# Mutating a nanobody against ribosomal protein bS6

The target is small ribosomal subunit protein bS6 from Candidatus Paceibacterota.

Target sequence: MSLKILPKKEIRAYELTLLLPANLTSDELETARGELRELLKKHQATITEEADWGRKYLAYTIKHTGTRHNEANYLHWIVSTAPKQIAKLEFELHNAPRVIRHLLVVAEPKKNPAPTPTEEKQAV

Starting nanobody, numbered sequentially: QVQLVESGGGLVQVGGSLRLSCVVSGSTLGIKLMGWYRQAPGKRREMVADIFSDGFILYAGSVKGRFTISRDNAKKTSYLQMNNVKPEDTGVYYCRLERGAVYWGQGTQVTVSS

A model of the two together, with the target as the first chain:
């Protein structure tokens, strides 16, 4: 099938959890979000949902890049991309200076997904 | 392949305590995150607590200082210790596990009575 577009079986949905510093200004937070959107676009990742689950509180104060943290902005995004892109994304997310922690896992297409309500974002 | 069974729910008085357990059956290799979520009637499911494989722990602001998440790797179990419970803690509590994919338990009901 020399002219046929390759099958789409290489595209999967992933849950991307991102913890960003709570001490970022509004402008810095939006800059960080934009950088993350561009990183995902670079790896042919389509963001199908962006959710802000609000401020979350660490059990203990931690240091990350010389800054102490006791809370974080918790973002939960749904992204679609080829599985072969995941190792590259993991590497770049690990090295992103504004990302305290990330988690990238295959999304489950079943009922009862993790909560992503807009109301939680506004309550923070 | 992986199943989560919650237990320990029930009726508890305001100000009281309750301990929830989540037992993982099947392979536990590569678990990245275990968490607890809850859903009250007519509300969306919300995050309560997460514990990462390296011991990093997060809480929702509404439960910080009152609830404690922990895990026992030998028993393949996650715990949620709920202290000083309030009426707004009423709901179905779900165990969540992340290992390459997301897994949910069927939930256990917690009802806080005055």
């Amino acid at each position: 099938m020399s002219l046929k577009i390759l099958p789409k079986k290489e595209i999967r949905a992933y849950e991307l959890t991102l913890l960003l510093p709570a001490n970022l200004t509004s402008d810095e937070l939006e800059t960080a979000r934009g950088e993350l959107r561009e990183l995902l676009k670079k790896h042919q990742a389509t963001i199908t949902e962006e959710a802000d689950w609000g401020r979350k509180y660490l059990a203990y104060t931690i240091k990350h890049t010389g800054t102490r943290h006791n809370e974080a902005n918790y973002l939960h995004w749904i992204v679609s991309t080829a599985p072969k892109q995941i190792a590259k994304l993991e590497f770049e997310l690990h090295n992103a200076p504004r990302v305290i922690r990330h988690l990238l896992v295959v999304a489950e297409p079943k009922k009862n997904p993790a909560p992503t309500p807009t109301e939680e974002k506004q309550a923070v | 392949q992986v199943q989560l069974v919650e237990s320990g729910g029930g009726l508890v008085q305001v100000g009281g305590s309750l301990r929830l357990s989540c037992v993982v059956s099947g392979s536990t290799l590569g678990i990245k995150l275990m968490g607890w979520y809850r859903q009250a009637p007519g509300k969306r499911r919300e995050m309560v607590a997460d514990i990462f494989s390296d011991g990093f722990i997060l809480y929702a602001g509404s439960v910080k200082g009152r609830f404690t998440i922990s895990r026992d790797n030998a028993k393949k179990t996650s715990y949620l210790q709920m202290n000083n419970v309030k009426p707004e803690d009423t709901g179905v509590y779900y165990c969540r596990l992340e290992r390459g994919a997301v897994y949910w338990g069927q939930g256990t009901q917690v009802t806080v009575s005055s």

All structures and effects on binding described here are computed predictions, not measurements.

## Round 1: I57V/Y59M

Binder Ile57 and Tyr59 form backbone hydrogen bonds with target Ala59 and Tyr57, respectively, and both rest against that alanine. The predicted effect is strongly negative. The model no longer places the binder reliably, so the side chains may matter even where the hydrogen bonds belong to the backbone.

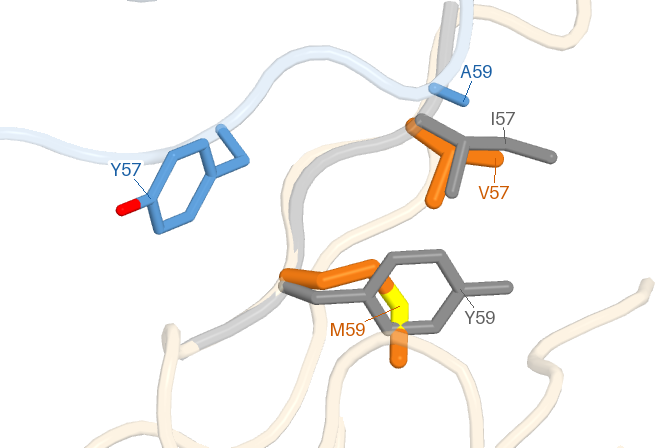
I57V/Y59M near target Tyr57 and Ala59, with old side chains in gray, new ones in orange and target residues in blue. Each close-up shows one of several predicted models, with close polar atoms joined by dashes; the text follows the consensus of the predictions, so the two can differ.

## Round 2: I57Y

Binder Ile57, the partner of target Ala59, changes alone to tyrosine. This is predicted to diminish binding sharply, and no trustworthy binding mode emerges. Isoleucine favors an extended backbone and may support this pairing better than a bulky ring does.

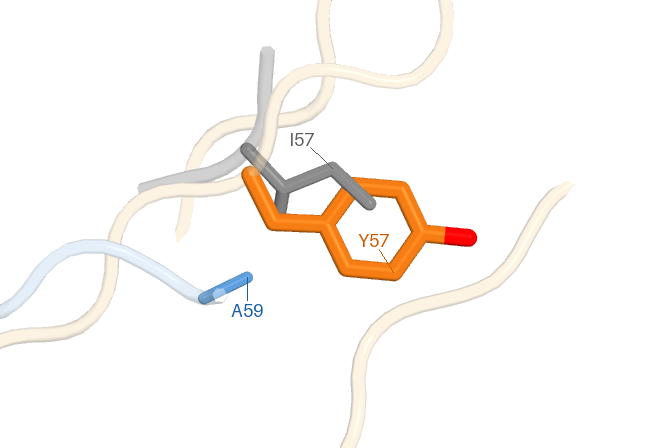
I57Y beside target Ala59.

## Round 3: F52Y/F56I/L58M

Binder Phe52 lies against target Arg101 and Leu103, while binder Phe56 and Leu58 together cover target Leu19, Leu58, Ile62, Tyr74 and Arg101. The three mutations have a large negative predicted effect. The binder's placement becomes uncertain, perhaps because this mostly hydrophobic patch fits less well, but no single mutation can be blamed.

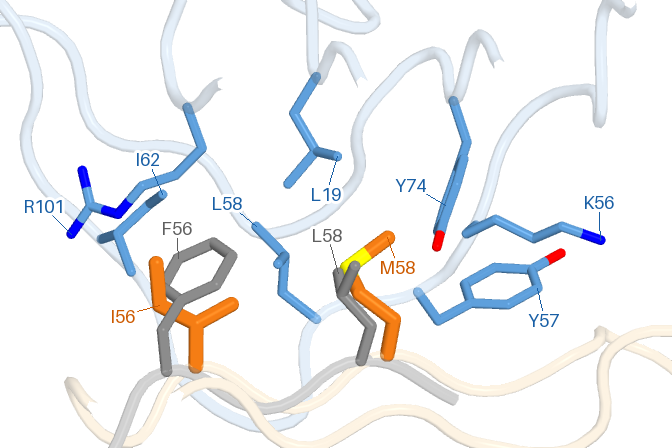
F56I/L58M among target Leu19, Leu58, Ile62, Tyr74 and Arg101.

## Round 4: F56Q/I57P

Binder Phe56 touches target Leu19, Leu58, Ile62 and Arg101, and its neighbor Ile57 pairs with target Ala59. Replacing both is predicted to diminish binding greatly. There is no reliable complex to inspect, but glutamine is polar for this patch, and proline lacks the amide hydrogen used in backbone pairing.

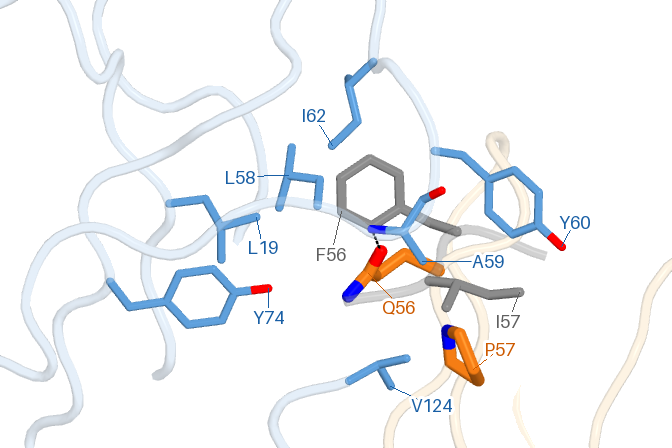
F56Q/I57P near target Leu19, Leu58, Ala59 and Ile62.

## Round 5: F52W

Binder Phe52, which contacts target Arg101 and Leu103, becomes tryptophan. The predicted effect is positive, and F52W enters the parent sequence. Trp52 keeps both contacts and also reaches target His102, so the larger ring probably helps by covering more of that strand.

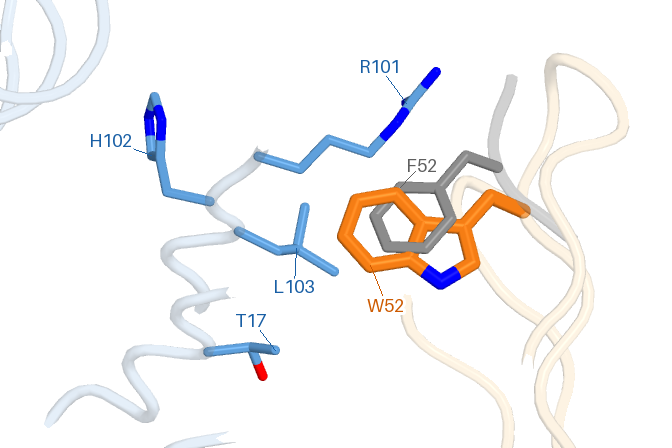
F52W with target Thr17, Arg101, His102 and Leu103.

## Round 6: E98A/R99K

In the binder's CDR3, Glu98 lies on target Leu103 and Val105, close to the like charge of target Glu15. Binder Arg99 has no lasting contact. The pair of mutations is predicted to boost binding greatly, and both are carried forward.

Ala98 only grazes the two hydrophobic residues, and Lys99 remains unengaged. Relief of repulsion with target Glu15 is the likeliest reason, although E98A is not tested alone.

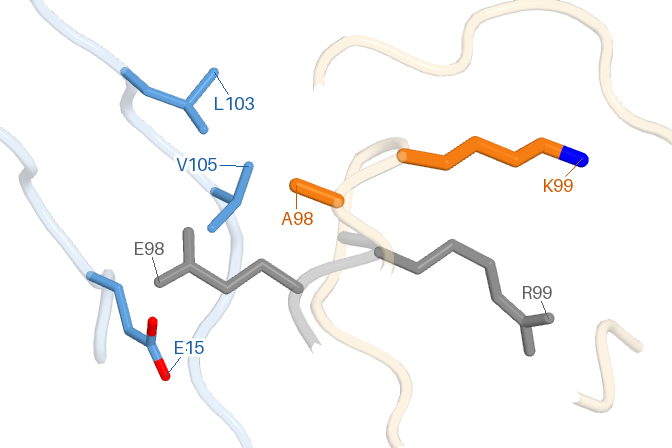
E98A/R99K near target Glu15, Leu103 and Val105.

## Round 7: F56M/G100R/V102H

Binder Phe56 covers target Leu19, Leu58, Ile62 and Arg101, while binder Gly100 and Val102 both make backbone hydrogen bonds with target Val106. The combination has a positive predicted effect and becomes the parent sequence.

Met56 keeps its partners except target Ile62, and Arg100 retains the backbone bond. Binder His102 trades its backbone bond for a hydrogen bond to target Glu15 and packing against Glu15 and Val105. Binder Trp52 also gains target Thr17 and Leu19, while packing on target Trp53 and Tyr74 lessens. A polar partner for Glu15 may help, but the contributions cannot be separated.

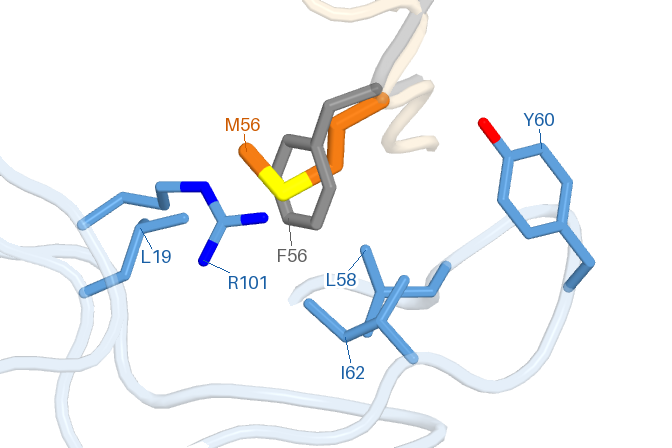
F56M among target Leu19, Leu58, Ile62 and Arg101.

## Round 8: W52Y/I57Y/H102Y

Binder Trp52 spans target Thr17, Leu19 and Arg101 through Leu103. Binder Ile57 pairs with target Ala59, and binder His102 bonds to target Glu15. Three tyrosines in their place are predicted to diminish binding severely.

Tyr57 keeps the pairing, but Tyr52 makes only glancing contacts and Tyr102 loses the Glu15 hydrogen bond. Binder Asp50 also loses its bond to target Tyr74. These losses may add to the cost I57Y shows in round 2.

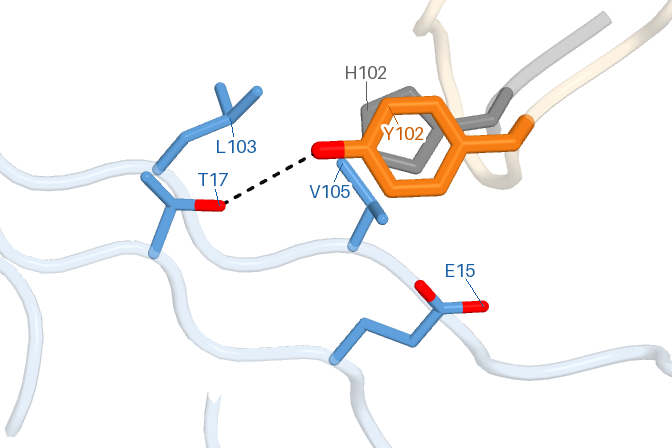
H102Y near target Glu15, Leu103 and Val105.

## Round 9: W52F/I57T

Binder Trp52, lying across the target's Leu19 and Leu103 strands, reverts to phenylalanine, and binder Ile57, beside target Ala59, becomes threonine. The predicted effect is negative and large. Phe52 holds only target Leu19 and Arg101, while Thr57 keeps its backbone bond but stops packing against Ala59. Both smaller side chains probably bury less hydrophobic surface.

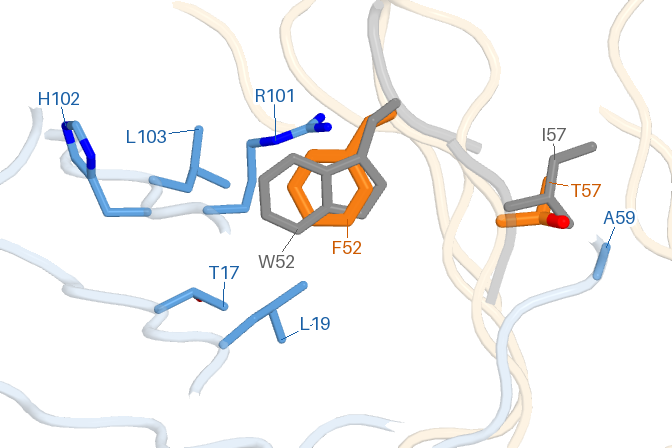
W52F/I57T with target Thr17, Leu19, Ala59, Arg101 and Leu103.

## Round 10: I57F

Phenylalanine replaces binder Ile57 opposite target Ala59. This single mutation is predicted to diminish binding strongly. Both contacts with Ala59 survive, though binder Lys64 loses its hydrogen bond to the target Leu58 backbone. The contacts do not explain so large a drop, but hydrophobicity alone seems insufficient here.

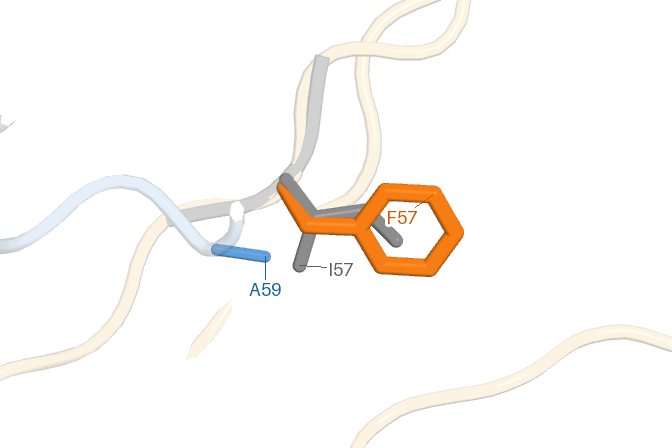
I57F beside target Ala59.

## Round 11: Y59S/K99D/H102V

Binder Tyr59 contacts target Tyr57 and Ala59, binder Lys99 brushes target Val105, and binder His102 bonds to target Glu15. Predicted binding is essentially unchanged, and the parent sequence stays.

Ser59 keeps only its backbone bond, Asp99 remains peripheral, and Val102 exchanges the Glu15 hydrogen bond for a backbone bond with target Val106. Gains and losses may cancel. The binder's Lys64 bond disappears here too, suggesting that it is dispensable.

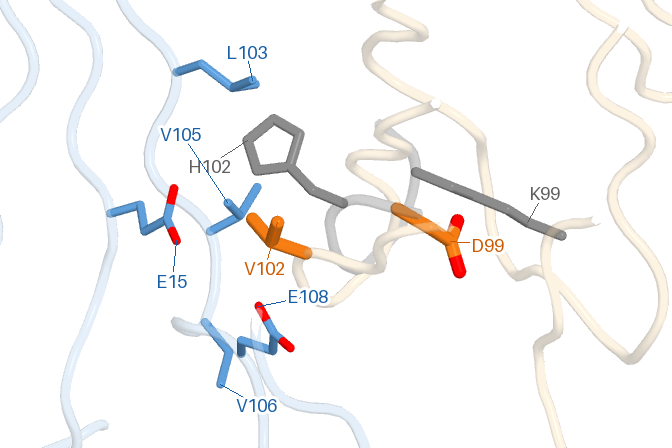
K99D/H102V near target Glu15, Val105 and Val106.

## Round 12: K32E/D54N

Lys32 in the binder's CDR1 rests on target Leu103, and binder Asp54 forms a salt bridge with target Arg101. Changing both gives a strongly negative predicted effect. Glu32 still touches Leu103, but neutral Asn54 only skims target Tyr60 and Arg101. The broken salt bridge is a likely cause, though the charge reversal may contribute.

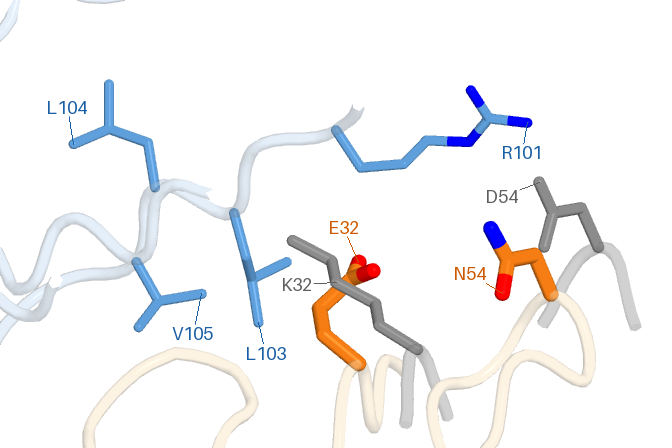
K32E/D54N near target Arg101 and Leu103.

## Round 13: D54L/Y59F/Y103W

Binder Asp54 pairs with target Arg101, binder Tyr59 meets target Tyr57 and Ala59, and binder Tyr103 just reaches target Glu108. These mutations are predicted to diminish binding greatly. Leu54 has no stable partner, Phe59 keeps only its backbone bond, and Trp103 stays marginal. Since round 11 tolerates a similar loss at position 59, the missing salt bridge is again the main suspect.

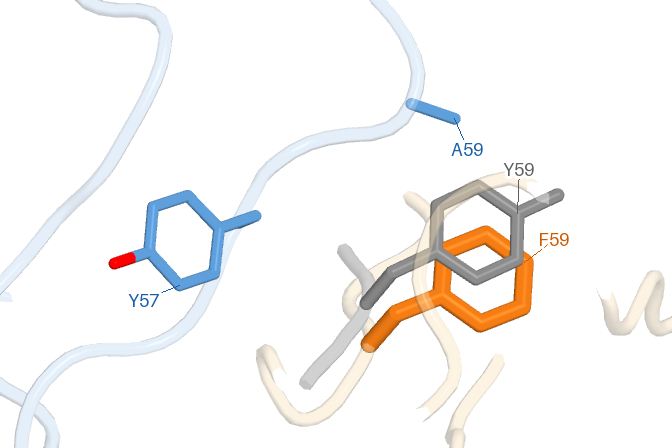
Y59F beside target Tyr57 and Ala59.

## Round 14: L33R/L58Y/Y103V

Binder Leu33 touches target Leu103, binder Leu58 sits among target Leu19, Lys56 and Leu58, and binder Tyr103 grazes target Glu108. The predicted effect is severely negative, with no dependable arrangement of the complex. Tyrosine may crowd the hydrophobic patch, though any of the mutations could contribute.

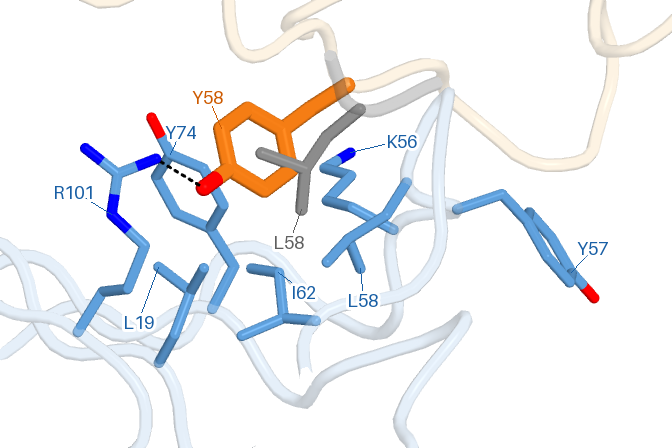
L58Y among target Leu19, Lys56, Leu58 and Tyr74.

## Round 15: K32F/L58P

Binder Lys32 lies on target Leu103, and binder Leu58 on target Leu19, Lys56 and Leu58. Mutating them is predicted to diminish binding sharply. Phe32 keeps its contact, while Pro58 touches target Leu58 and Tyr74 but loses Leu19 and Lys56. Proline probably fills the site poorly and may strain the backbone pairing on either side.

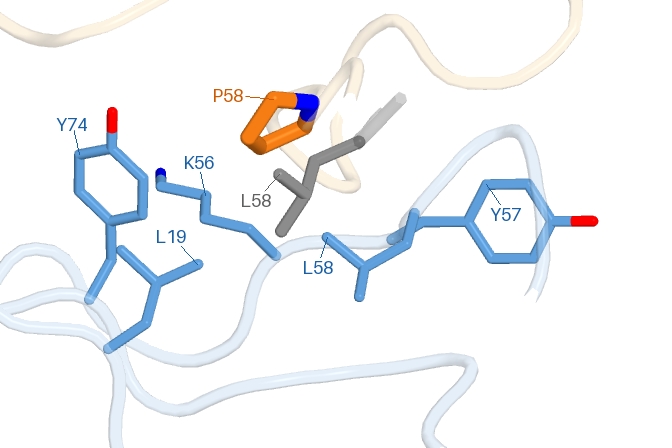
L58P among target Leu19, Lys56, Leu58 and Tyr74.

## Round 16: L33R

Binder Leu33, against target Leu103, now changes alone. The predicted effect is about neutral, and the mutation is not kept. Arg33 retains the contact and adds hydrogen bonds to target Thr17 and Tyr74, which may merely repay the cost of burying a charge. This points toward L58Y as the likelier problem in round 14.

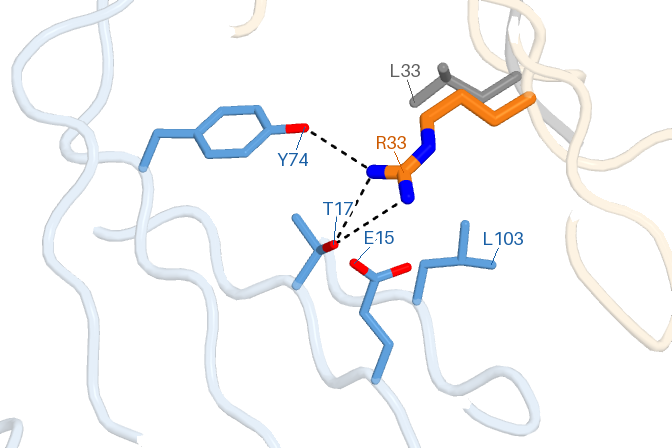
L33R near target Thr17, Tyr74 and Leu103.

## Round 17: G55M/Y59R/R100Y

Binder Gly55, Tyr59 and Arg100 hydrogen-bond through their backbones to target Tyr60, Tyr57 and Val106, respectively. Together the mutations have a negative predicted effect.

Tyr100 adds a hydrogen bond to target Arg12 and packing on Val106, but Met55 loses target Tyr60 and Arg59 leaves target Ala59. Glycine may allow a CDR2 turn that larger residues adopt less easily.

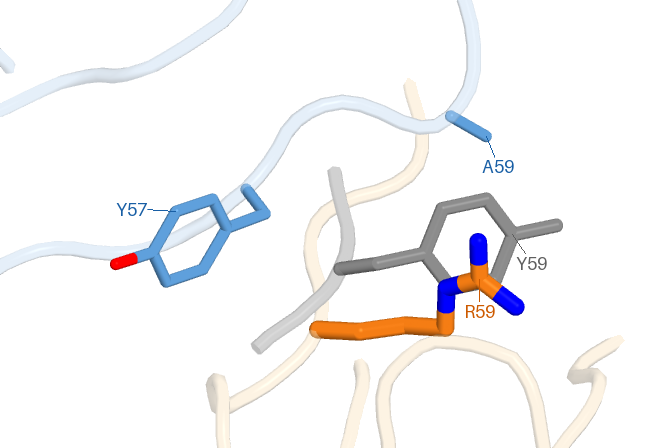
Y59R beside target Tyr57 and Ala59.

## Round 18: D50N

Binder Asp50, hydrogen-bonded to target Tyr74, becomes asparagine. Predicted binding hardly moves, and the parent sequence is retained. Asn50 only brushes Tyr74, but binder Met47 and Leu58 now pack against that ring, and binder Lys32 gains a salt bridge with target Glu90. The lost bond is probably either minor or compensated.

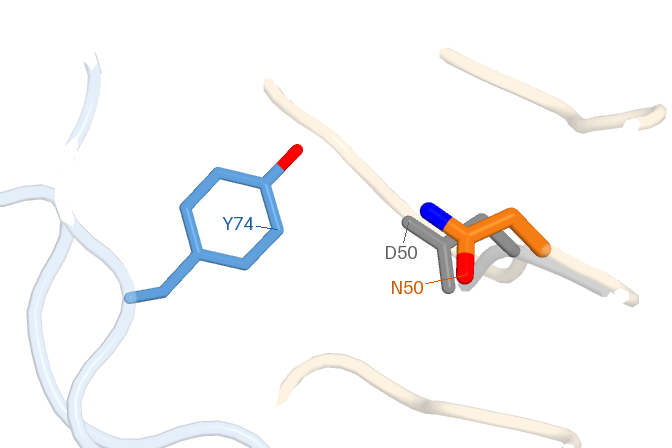
D50N beside target Tyr74.

## Round 19: K32N/D50G/G55E

Binder Lys32 touches target Leu103, while binder Asp50 and Gly55 bond to target Tyr74 and Tyr60, respectively. The set is predicted to diminish binding strongly. Asn32 keeps its contact, but both hydrogen bonds vanish. As in round 17, replacing Gly55 may disturb the turn, though its effect is not isolated.

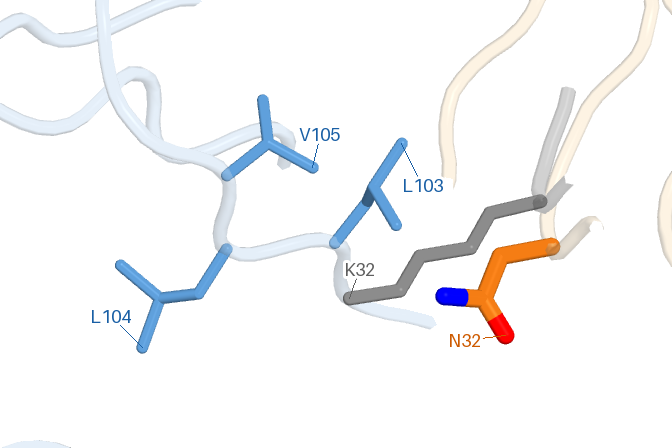
K32N near target Leu103, Leu104 and Val105.

## The final design

The best design is the parent sequence from round 7, carrying F52W/F56M/E98A/R99K/G100R/V102H. Together these mutations are predicted to boost binding greatly over the start, and the interface is modelled with confidence.

Final sequence: QVQLVESGGGLVQVGGSLRLSCVVSGSTLGIKLMGWYRQAPGKRREMVADIWSDGMILYAGSVKGRFTISRDNAKKTSYLQMNNVKPEDTGVYYCRLAKRAHYWGQGTQVTVSS

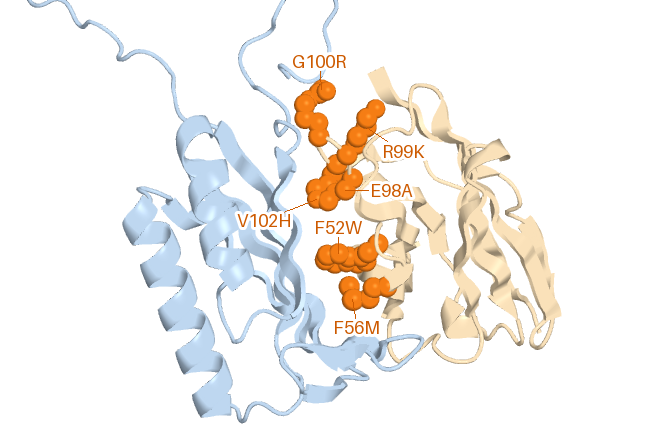
The final complex, with the target in pale blue, the binder in pale orange and side chains that differ from the start as orange spheres.

## What the target wants from a binder

The predictions favor a CDR2 that covers the target's hydrophobic surface around Leu19, Leu58 and Leu103. On the binder, this means a broad tryptophan at 52, a nonpolar residue such as methionine at 56, and leucine at 58. Binder positions 57 and 59 pair with the target backbone. Isoleucine is preferred at 57, while 59 accepts serine in one combination. Binder Asp54, facing target Arg101, and Gly55, facing target Tyr60, appear worth keeping, although neither is mutated alone.

In CDR3, the predictions favor backbone pairing with target Val106, a small neutral residue at 98, and histidine or valine at 102 beside target Glu15. They disfavor aromatic rings at binder position 57 and, on evidence from combined mutations, an acid at 98, proline at 57 or 58, and tyrosine at 52 or 58. Extra hydrogen bonds, such as those of binder Arg33, do not necessarily improve predicted binding.